An exposed nonpolar patch ringed by polar and charged groups poses a double problem for an antibody, which must cover the hydrocarbon while finding partners for the groups it displaces from water. The PH domain of human unconventional myosin-X presented such a site, with leucines, prolines and tryptophans lying around a largely polar helix. It was approached here through a ranked series of antibody Fv variants. Every gain, loss and neutral effect described, like every structure, was a computational estimate rather than a measurement.

Target sequence: EFIVRGWLHKEVKNSPKMSSLKLKKRWFVLTHNSLDYYKSSEKNALKLGTLVLNSLCSVVPPDEKIFKETGYWNVTVYGRKHCYRLYTKLLNEATRWSSAIQNVTD

Starting antibody: VH: EVQLVQSGAEVKKPGASVKVSCKASGYKYRLDLAHWVRQAPGQGLEWIGGISPRHGLTIYRRKFQGRVTMTADTSTSTVYMELSSLRSEDTAVYYCARTDPQYRQYWGQGTLVTVSS VL: DVQVTQSPSSLSASVGDRVTITCRSSQSVSPSDLSSTLSWYLHKPGKAPQLLIYEISDRASGVPDRFSGSGSGTDFTLTISSLQPEDFATYYCMQVYKDTGTFGQGTKVEIK

Here is the predicted structure of the unmutated complex.
């Protein structure tokens, strides 16, 4: 059961500088309590990770400065122990994901 | 349930400006970008631009850059499109549209703007 | 600027016919680069446009399954498997690329 799903770029290892941003395209699935990602959108795709979502999580919304520097709109999700730095070239998609994740975290 | 209600029809002379409003109500989820689309008589649909009210970001089609301004009033859930230096070819029905995170799309009823001398 | 061209510009068809409308863009649409998407709309006089298909092939909520979208790269197709009386309208494809939307010129589907 899912709320939103789709492709996003995920930063593989958090880079200290925006000029060294390393991204991989991943299939994301937002549920009512998690943000999961997979190698592909296939039914039996390998699940690569899960970020548990609750009211202690936070979302950093799209920022024009980051877009001007990188060519990507950001969505950053801070969980308890993990941070997912997500990117897309379409503002519509960045705001859609940001809003949906915020709704889950309250 | 979700409704987008636009301001009424306008008649303007060339060189004037028009400001069309679009008020959203009945939504459960935050609506994201607001888009403006027009259709001139006998013509197809034309995208004008969009605004993200929460982020204050605007994107305009190059053709309209310098003549269009989109603004938002989040306290009233209303977005606005102002088109200046009107010409007869700006006569059209202007629509606002918004999409929720589930790709449900909502449209205003349209606002006829007539530019004539 | 992105150019989006539909074919045909108009067609006449009978209820029950299979209708195919094509859309060609000067800018490739690829899921792998996440820089663009393609949608299909229906528009009837006196009514607001209606989203039919988003992201090339996904039907919008409430859209009958006789509507399907397909394609890749620069070439896309909207198919209506069995035309119904309510389907006589003008259809538009629209590409969003670098946050800018571009409609095709439209395809008018008329009663034969």

Residues are numbered sequentially along each chain, and those without a heavy-chain or light-chain label belong to the target. In the starting model, heavy-chain Leu33, Leu57 and Ile59 gathered around target Leu91, and light-chain Asp99 hydrogen-bonded to Trp73 and the Leu91 backbone. Heavy-chain Tyr103 engaged Glu93 and Arg96 on the helix, while light-chain Leu34 lay against the strand bearing Trp7 and His9. Each design was built on and compared with the baseline, the best design up to that point.

The first design changed heavy-chain arginine 54 to alanine and light-chain serine 35 to aspartate, and predicted affinity held level. Neither residue at heavy-chain position 54 made a steady target contact. The aspartate rested against Lys89 as the serine had, forming no salt bridge despite the opposite charges. Heavy-chain Arg30 gained a contact with Ser99, but the starting antibody remained the baseline.

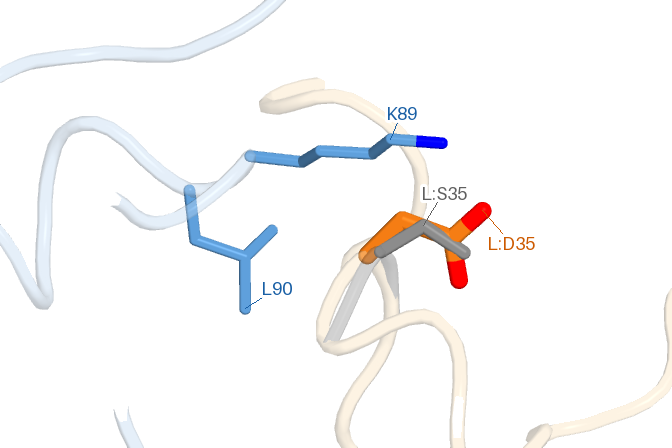
Light-chain serine 35 to aspartate beside Lys89 and Leu90, with the old side chain gray, the new one orange and target residues blue. Each close-up shows one of several predicted models, with close polar atoms joined by dashes; some don't hold up in repeat predictions, and the text doesn't count them.

Mutating light-chain glycine 101 to tyrosine brought a predicted gain. The glycine had made no steady contact, whereas the tyrosine just reached Asn92, and light-chain Val96 now settled against Leu90. So light a touch suggested that part of the benefit was indirect, perhaps from replacing a flexible glycine and steadying the third light-chain loop. This design became the baseline.

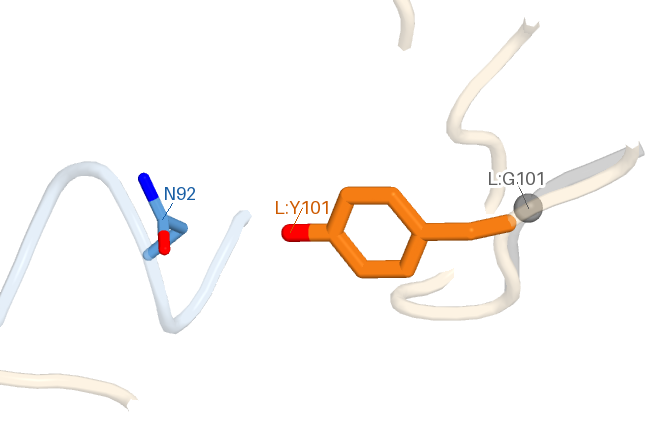
Light-chain glycine 101 to tyrosine, with target Asn92.

When heavy-chain tyrosine 103 to phenylalanine was combined with light-chain aspartate 99 to serine, predicted affinity decreased. Phenylalanine still lay against Arg96 but, lacking the hydroxyl, lost the hydrogen bonds to it and Glu93. The short serine gave up the bonds to Trp73 and the Leu91 backbone, and heavy-chain His35 lost its bond to Asn92. New hydrogen bonds elsewhere, to Gln102, Ser98 and the Leu91 backbone, apparently did not compensate. Either mutation could have been responsible, and neither was kept.

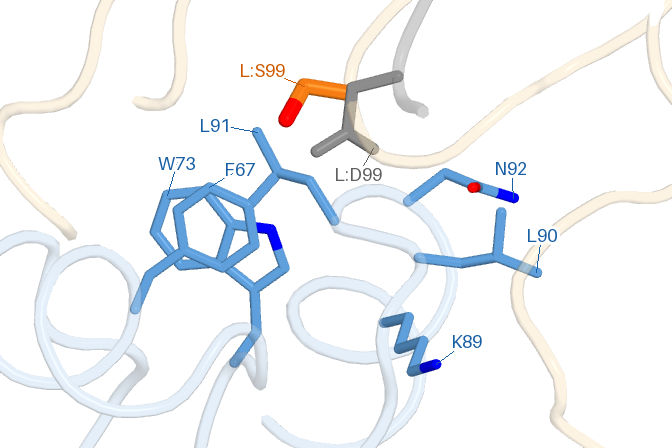
Light-chain aspartate 99 to serine, among target Phe67, Trp73 and Leu91.

Heavy-chain leucine 33 to methionine with heavy-chain proline 101 to serine was predicted to be harmless. Methionine kept the contacts with Leu91 and Asn92 and extended to Thr95. Serine touched Ser99 and Ala100 but lacked the proline's backbone hydrogen bond to Arg96, and heavy-chain Tyr103 lost its bond to Glu93. Added packing may have balanced the lost bonds, and the baseline stood.

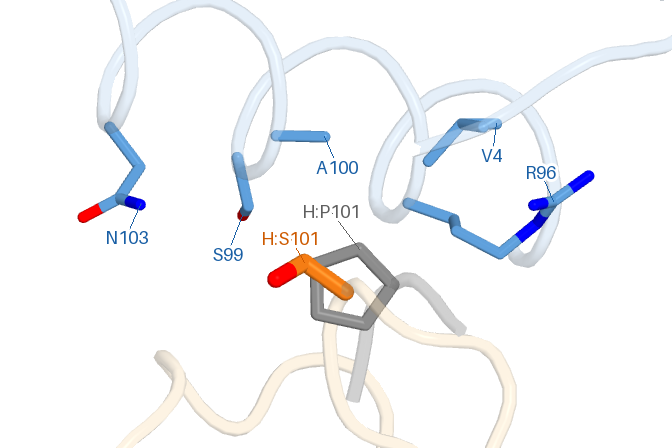
Heavy-chain proline 101 to serine, near target Arg96, Ser99 and Ala100.

Light-chain serine 36 to histidine and light-chain aspartate 99 to phenylalanine together produced a large predicted loss. The antibody could no longer be placed reliably on the target, so its new contacts were unknown. The serine had only grazed Leu90, while the aspartate had made hydrogen bonds that a phenyl ring cannot. That made the phenylalanine the likelier cause, though an unproven one, and both mutations were dropped.

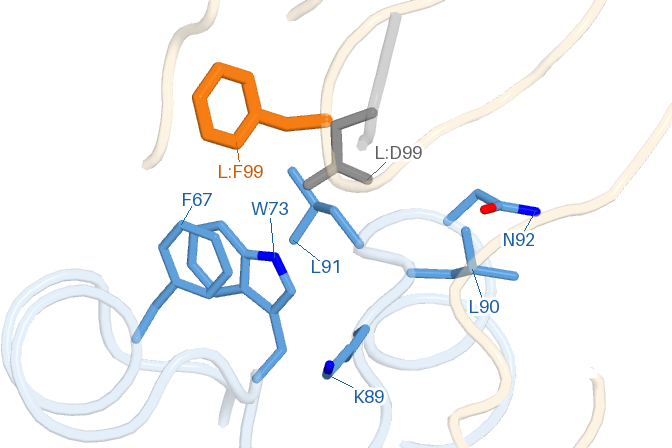
Light-chain aspartate 99 to phenylalanine, with target Phe67, Trp73 and Leu91.

The next design paired heavy-chain tyrosine 103 to aspartate with light-chain serine 36 to leucine and was predicted to be harmful. Aspartate might seem a natural partner for Arg96, but it merely lay against that residue, lost the tyrosine's hydrogen bonds and brought a negative charge close to Glu93. The leucine made no steady contact. Repulsion and lost bonding offered the most plausible explanation, and the baseline was retained.

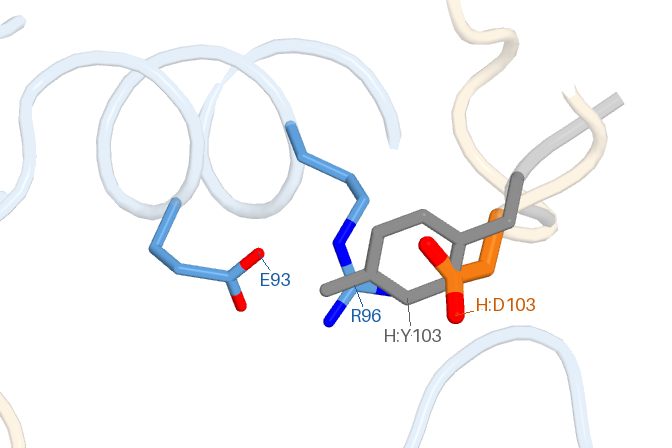
Heavy-chain tyrosine 103 to aspartate, beside target Glu93 and Arg96.

Changing light-chain serine 32 to tyrosine left predicted affinity about the same. Serine had brushed His9 and Lys25, and the much larger ring only brushed Lys25, while elsewhere heavy-chain Arg30 met Ser99. Extra bulk at this edge seemed to find little to cover, and it was not carried forward.

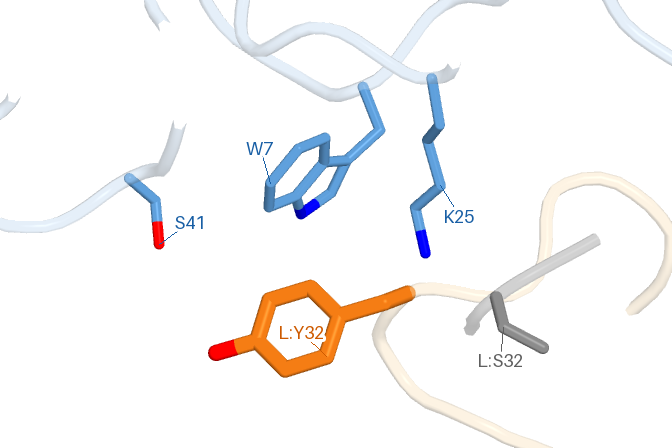
Light-chain serine 32 to tyrosine near target Trp7, Lys25 and Ser41, with the earlier antibody superimposed on the new pose.

With heavy-chain leucine 57 to lysine and light-chain leucine 34 to phenylalanine, predicted affinity decreased sharply. Lysine retained contact with Trp73 and Leu91 but lost Glu64, despite its complementary charge. Phenylalanine stayed on Trp7 and His9 and exchanged Leu8 for Lys25. These modest shifts did not explain so large an effect. A charge beside nonpolar surface, or a rigid ring fitting poorly against the strands, may have contributed. The pair was discarded.

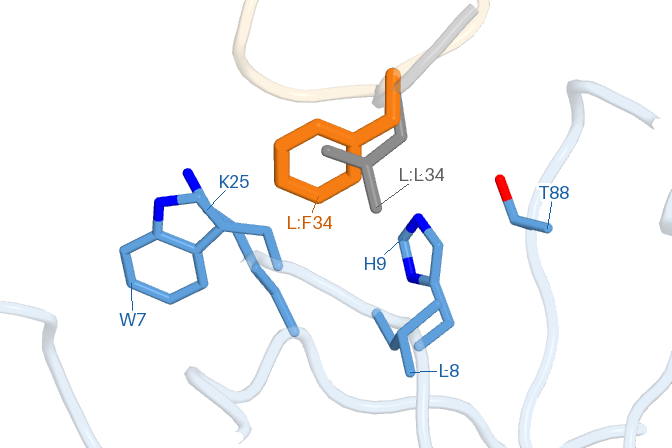
Light-chain leucine 34 to phenylalanine, with target Trp7, Leu8, His9 and Lys25.

Heavy-chain serine 52 to valine, together with light-chain proline 31 to aspartate, was predicted to be helpful. Where serine had scarcely reached Thr95, valine fitted against both Thr95 and Leu91. The aspartate preserved the proline's backbone hydrogen bond to Lys25. The gain came even though heavy-chain His35 lost its bond to Asn92 and light-chain Asp99 its contact with Leu90. Fuller nonpolar cover of Leu91 was a reasonable explanation, although the mutations were not tested apart. Both entered the baseline.

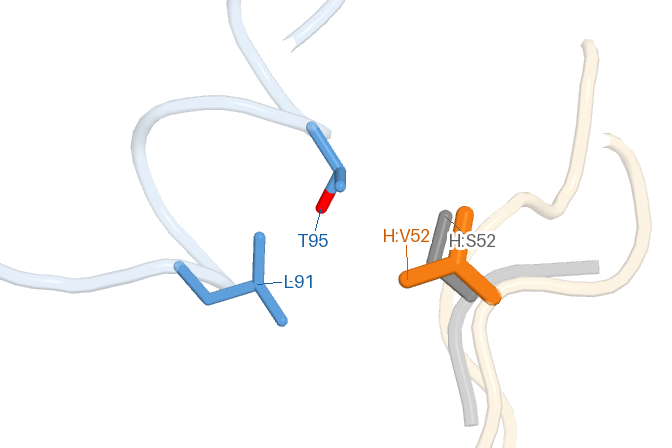
Heavy-chain serine 52 to valine, beside target Leu91 and Thr95.

On changing heavy-chain arginine 54 to valine and heavy-chain histidine 55 to asparagine, predicted affinity increased. Valine met Pro61, where arginine had held no steady contact, and asparagine traded the histidine's contact with Pro61 for a hydrogen bond to the Pro62 backbone. Proline offers a nonpolar ring and a carbonyl acceptor, so the pair appeared to suit both features of this loop. Heavy-chain Leu31 also gained contacts with Val59 and Pro61 and a backbone hydrogen bond to Ser99. The credit could not be divided, and this design became the baseline.

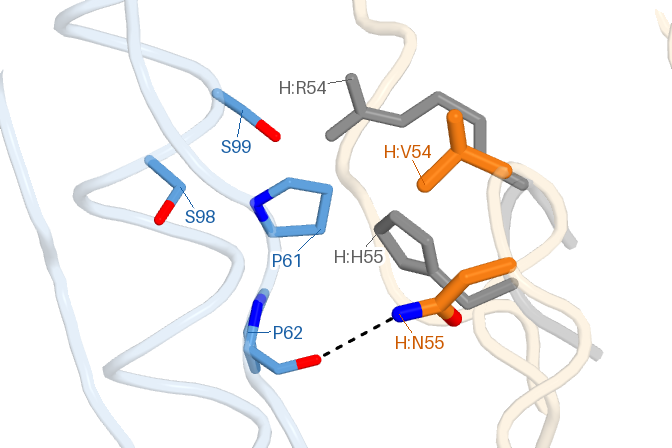
Heavy-chain arginine 54 to valine and histidine 55 to asparagine, near target Pro61, Pro62, Ser98 and Ser99.

Heavy-chain arginine 30 to histidine with light-chain serine 36 to valine was predicted to be neutral. In the baseline, the arginine hydrogen-bonded to target Gln102 and formed a salt bridge with Asp106, whereas histidine made no steady contact. Valine grazed Leu90 as serine had, and light-chain Leu34 lost contact with Trp7. The arginine's bonds may have been worth little, as is common where water competes for exposed charges. The baseline was unchanged.

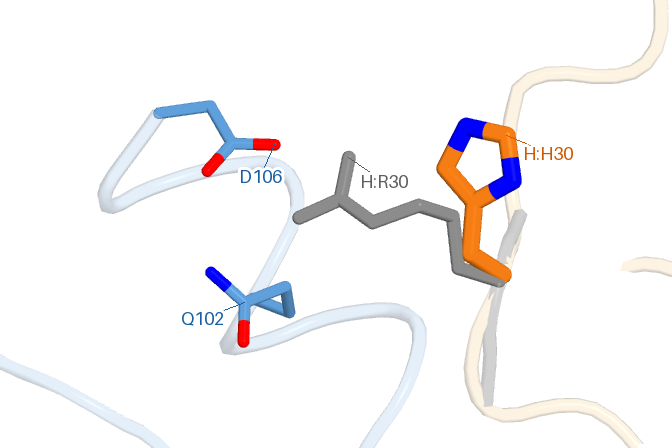
Heavy-chain arginine 30 to histidine, with target Gln102 and Asp106.

Mutating heavy-chain proline 101 to tyrosine gave neither a predicted gain nor a loss. Tyrosine kept the backbone bond to Arg96 and the contacts with Ser99 and Ala100, reached Ile3 and Val4, and hydrogen-bonded to Asn103. However, heavy-chain Lys28 lost contact with Asn103, and heavy-chain Tyr29 and Asp32 lost interactions with Ser99. One loop seemed to advance at another's expense, and the proline was retained.

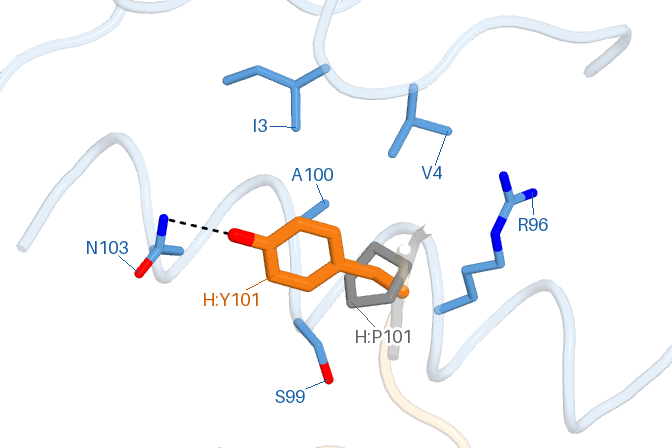
Heavy-chain proline 101 to tyrosine, among target Ile3, Val4, Arg96 and Asn103.

Light-chain serine 30 to asparagine and light-chain aspartate 33 to serine made no appreciable difference to predicted affinity. The former position had no steady contact before or after. At the latter, faint contacts with His9 and Lys89 dwindled to Lys89 alone. Both positions appeared peripheral, and neither mutation was adopted.

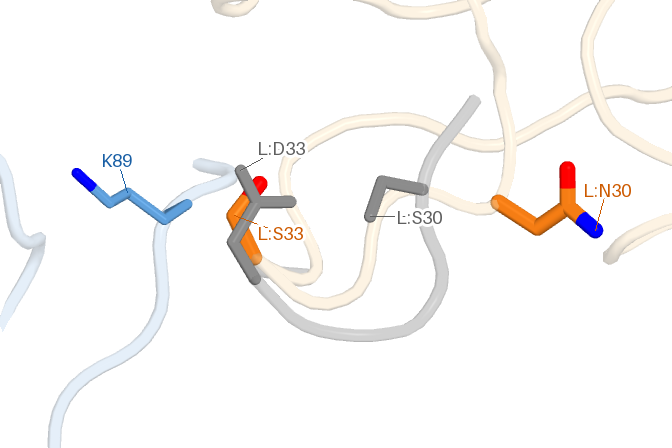
Light-chain serine 30 to asparagine and aspartate 33 to serine, with target Lys89.

Shortening heavy-chain isoleucine 59 to valine was predicted to be harmless. Both branched side chains rested on Leu91, suggesting that the extra carbon was dispensable. With no advantage from its removal, isoleucine stayed in the baseline.

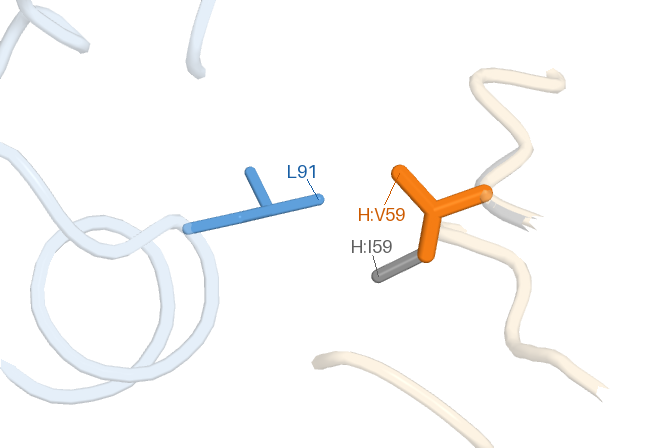
Heavy-chain isoleucine 59 to valine, beside target Leu91.

After light-chain serine 35 to isoleucine and light-chain lysine 98 to arginine, predicted affinity was essentially unchanged. Isoleucine lay against Lys89 like the serine, and arginine skimmed Leu90 like the lysine. Light-chain Val96 and Tyr101 lost their packing against Leu90 and Asn92, respectively, without evident cost. The contact with Lys89 thus seemed to accept polar, acidic and nonpolar partners alike. Neither mutation was kept.

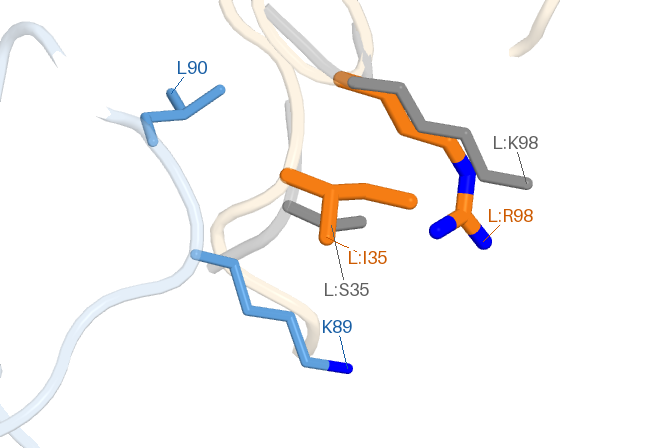
Light-chain serine 35 to isoleucine and lysine 98 to arginine, near target Lys89 and Leu90.

A design carrying heavy-chain leucine 31 to phenylalanine and light-chain aspartate 58 to asparagine matched the baseline in predicted affinity. Phenylalanine preserved the leucine's contacts with Pro61 and the helix, including the backbone bond to Ser99, but lost target Val59. Light-chain position 58 remained out of steady contact, and light-chain Tyr101 lost its packing against Asn92. The ring apparently did much the same job as leucine, so the baseline stood.

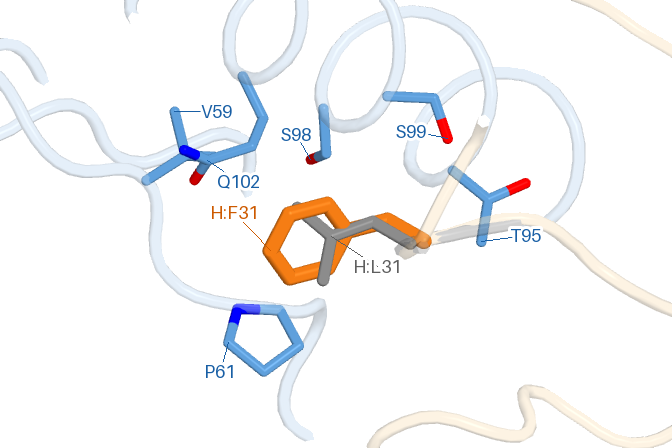
Heavy-chain leucine 31 to phenylalanine, among target Val59, Pro61, Ser98, Ser99 and Gln102.

Combining heavy-chain leucine 57 to tyrosine with light-chain aspartate 99 to arginine led to a predicted loss. Tyrosine touched the same residues as leucine. Arginine formed a salt bridge with Glu64 and lay against Phe67, Trp73 and Leu91, but forfeited the aspartate's hydrogen bonds. Although light-chain Lys98 gained a backbone bond to Leu91, heavy-chain Val52, heavy-chain Pro101 and light-chain Tyr101 all lost packing. The larger side chains may have disturbed the surrounding fit, and they were not kept.

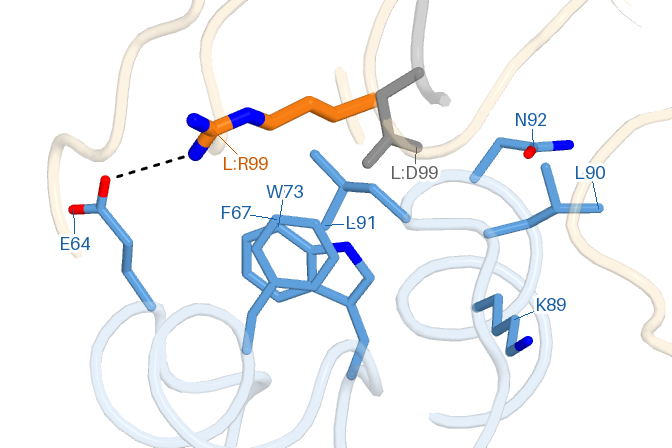
Light-chain aspartate 99 to arginine, with target Glu64, Phe67, Trp73 and Leu91.

The best design overall therefore combined heavy-chain serine 52 to valine, arginine 54 to valine and histidine 55 to asparagine with light-chain proline 31 to aspartate and glycine 101 to tyrosine. It showed a large predicted gain over the start, and its interface was modelled with confidence.

Final antibody: VH: EVQLVQSGAEVKKPGASVKVSCKASGYKYRLDLAHWVRQAPGQGLEWIGGIVPVNGLTIYRRKFQGRVTMTADTSTSTVYMELSSLRSEDTAVYYCARTDPQYRQYWGQGTLVTVSS VL: DVQVTQSPSSLSASVGDRVTITCRSSQSVSDSDLSSTLSWYLHKPGKAPQLLIYEISDRASGVPDRFSGSGSGTDFTLTISSLQPEDFATYYCMQVYKDTYTFGQGTKVEIK

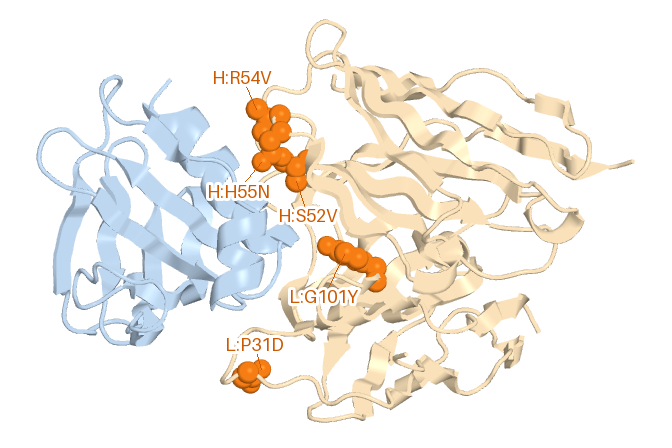
The whole final complex, with the target pale blue, the antibody pale orange and side chains that differ from the start as orange spheres.

The predictions favored a compact, aliphatic surround for target Leu91, supplied by heavy-chain positions 33, 52, 57 and 59, with methionine tolerated at 33 and valine at 59. They also favored a small nonpolar residue and a hydrogen-bond donor at heavy-chain positions 54 and 55, facing Pro61 and Pro62, and tyrosine over glycine at light-chain position 101, beside Asn92. Leucine or phenylalanine served at heavy-chain position 31, and leucine at light-chain position 34.

Among the polar contacts, the predictions supported keeping light-chain Asp99 for Trp73 and the Leu91 backbone, and heavy-chain Tyr103 for Glu93 and Arg96. Every design replacing either lost predicted affinity, though always alongside another mutation. They argued against adding negative charge beside Glu93, and against pairing lysine at heavy-chain position 57 with phenylalanine at light-chain position 34. Extra bulk and salt bridges at the rim counted for little in the models, which favored close nonpolar fit with the central hydrogen bonds left intact.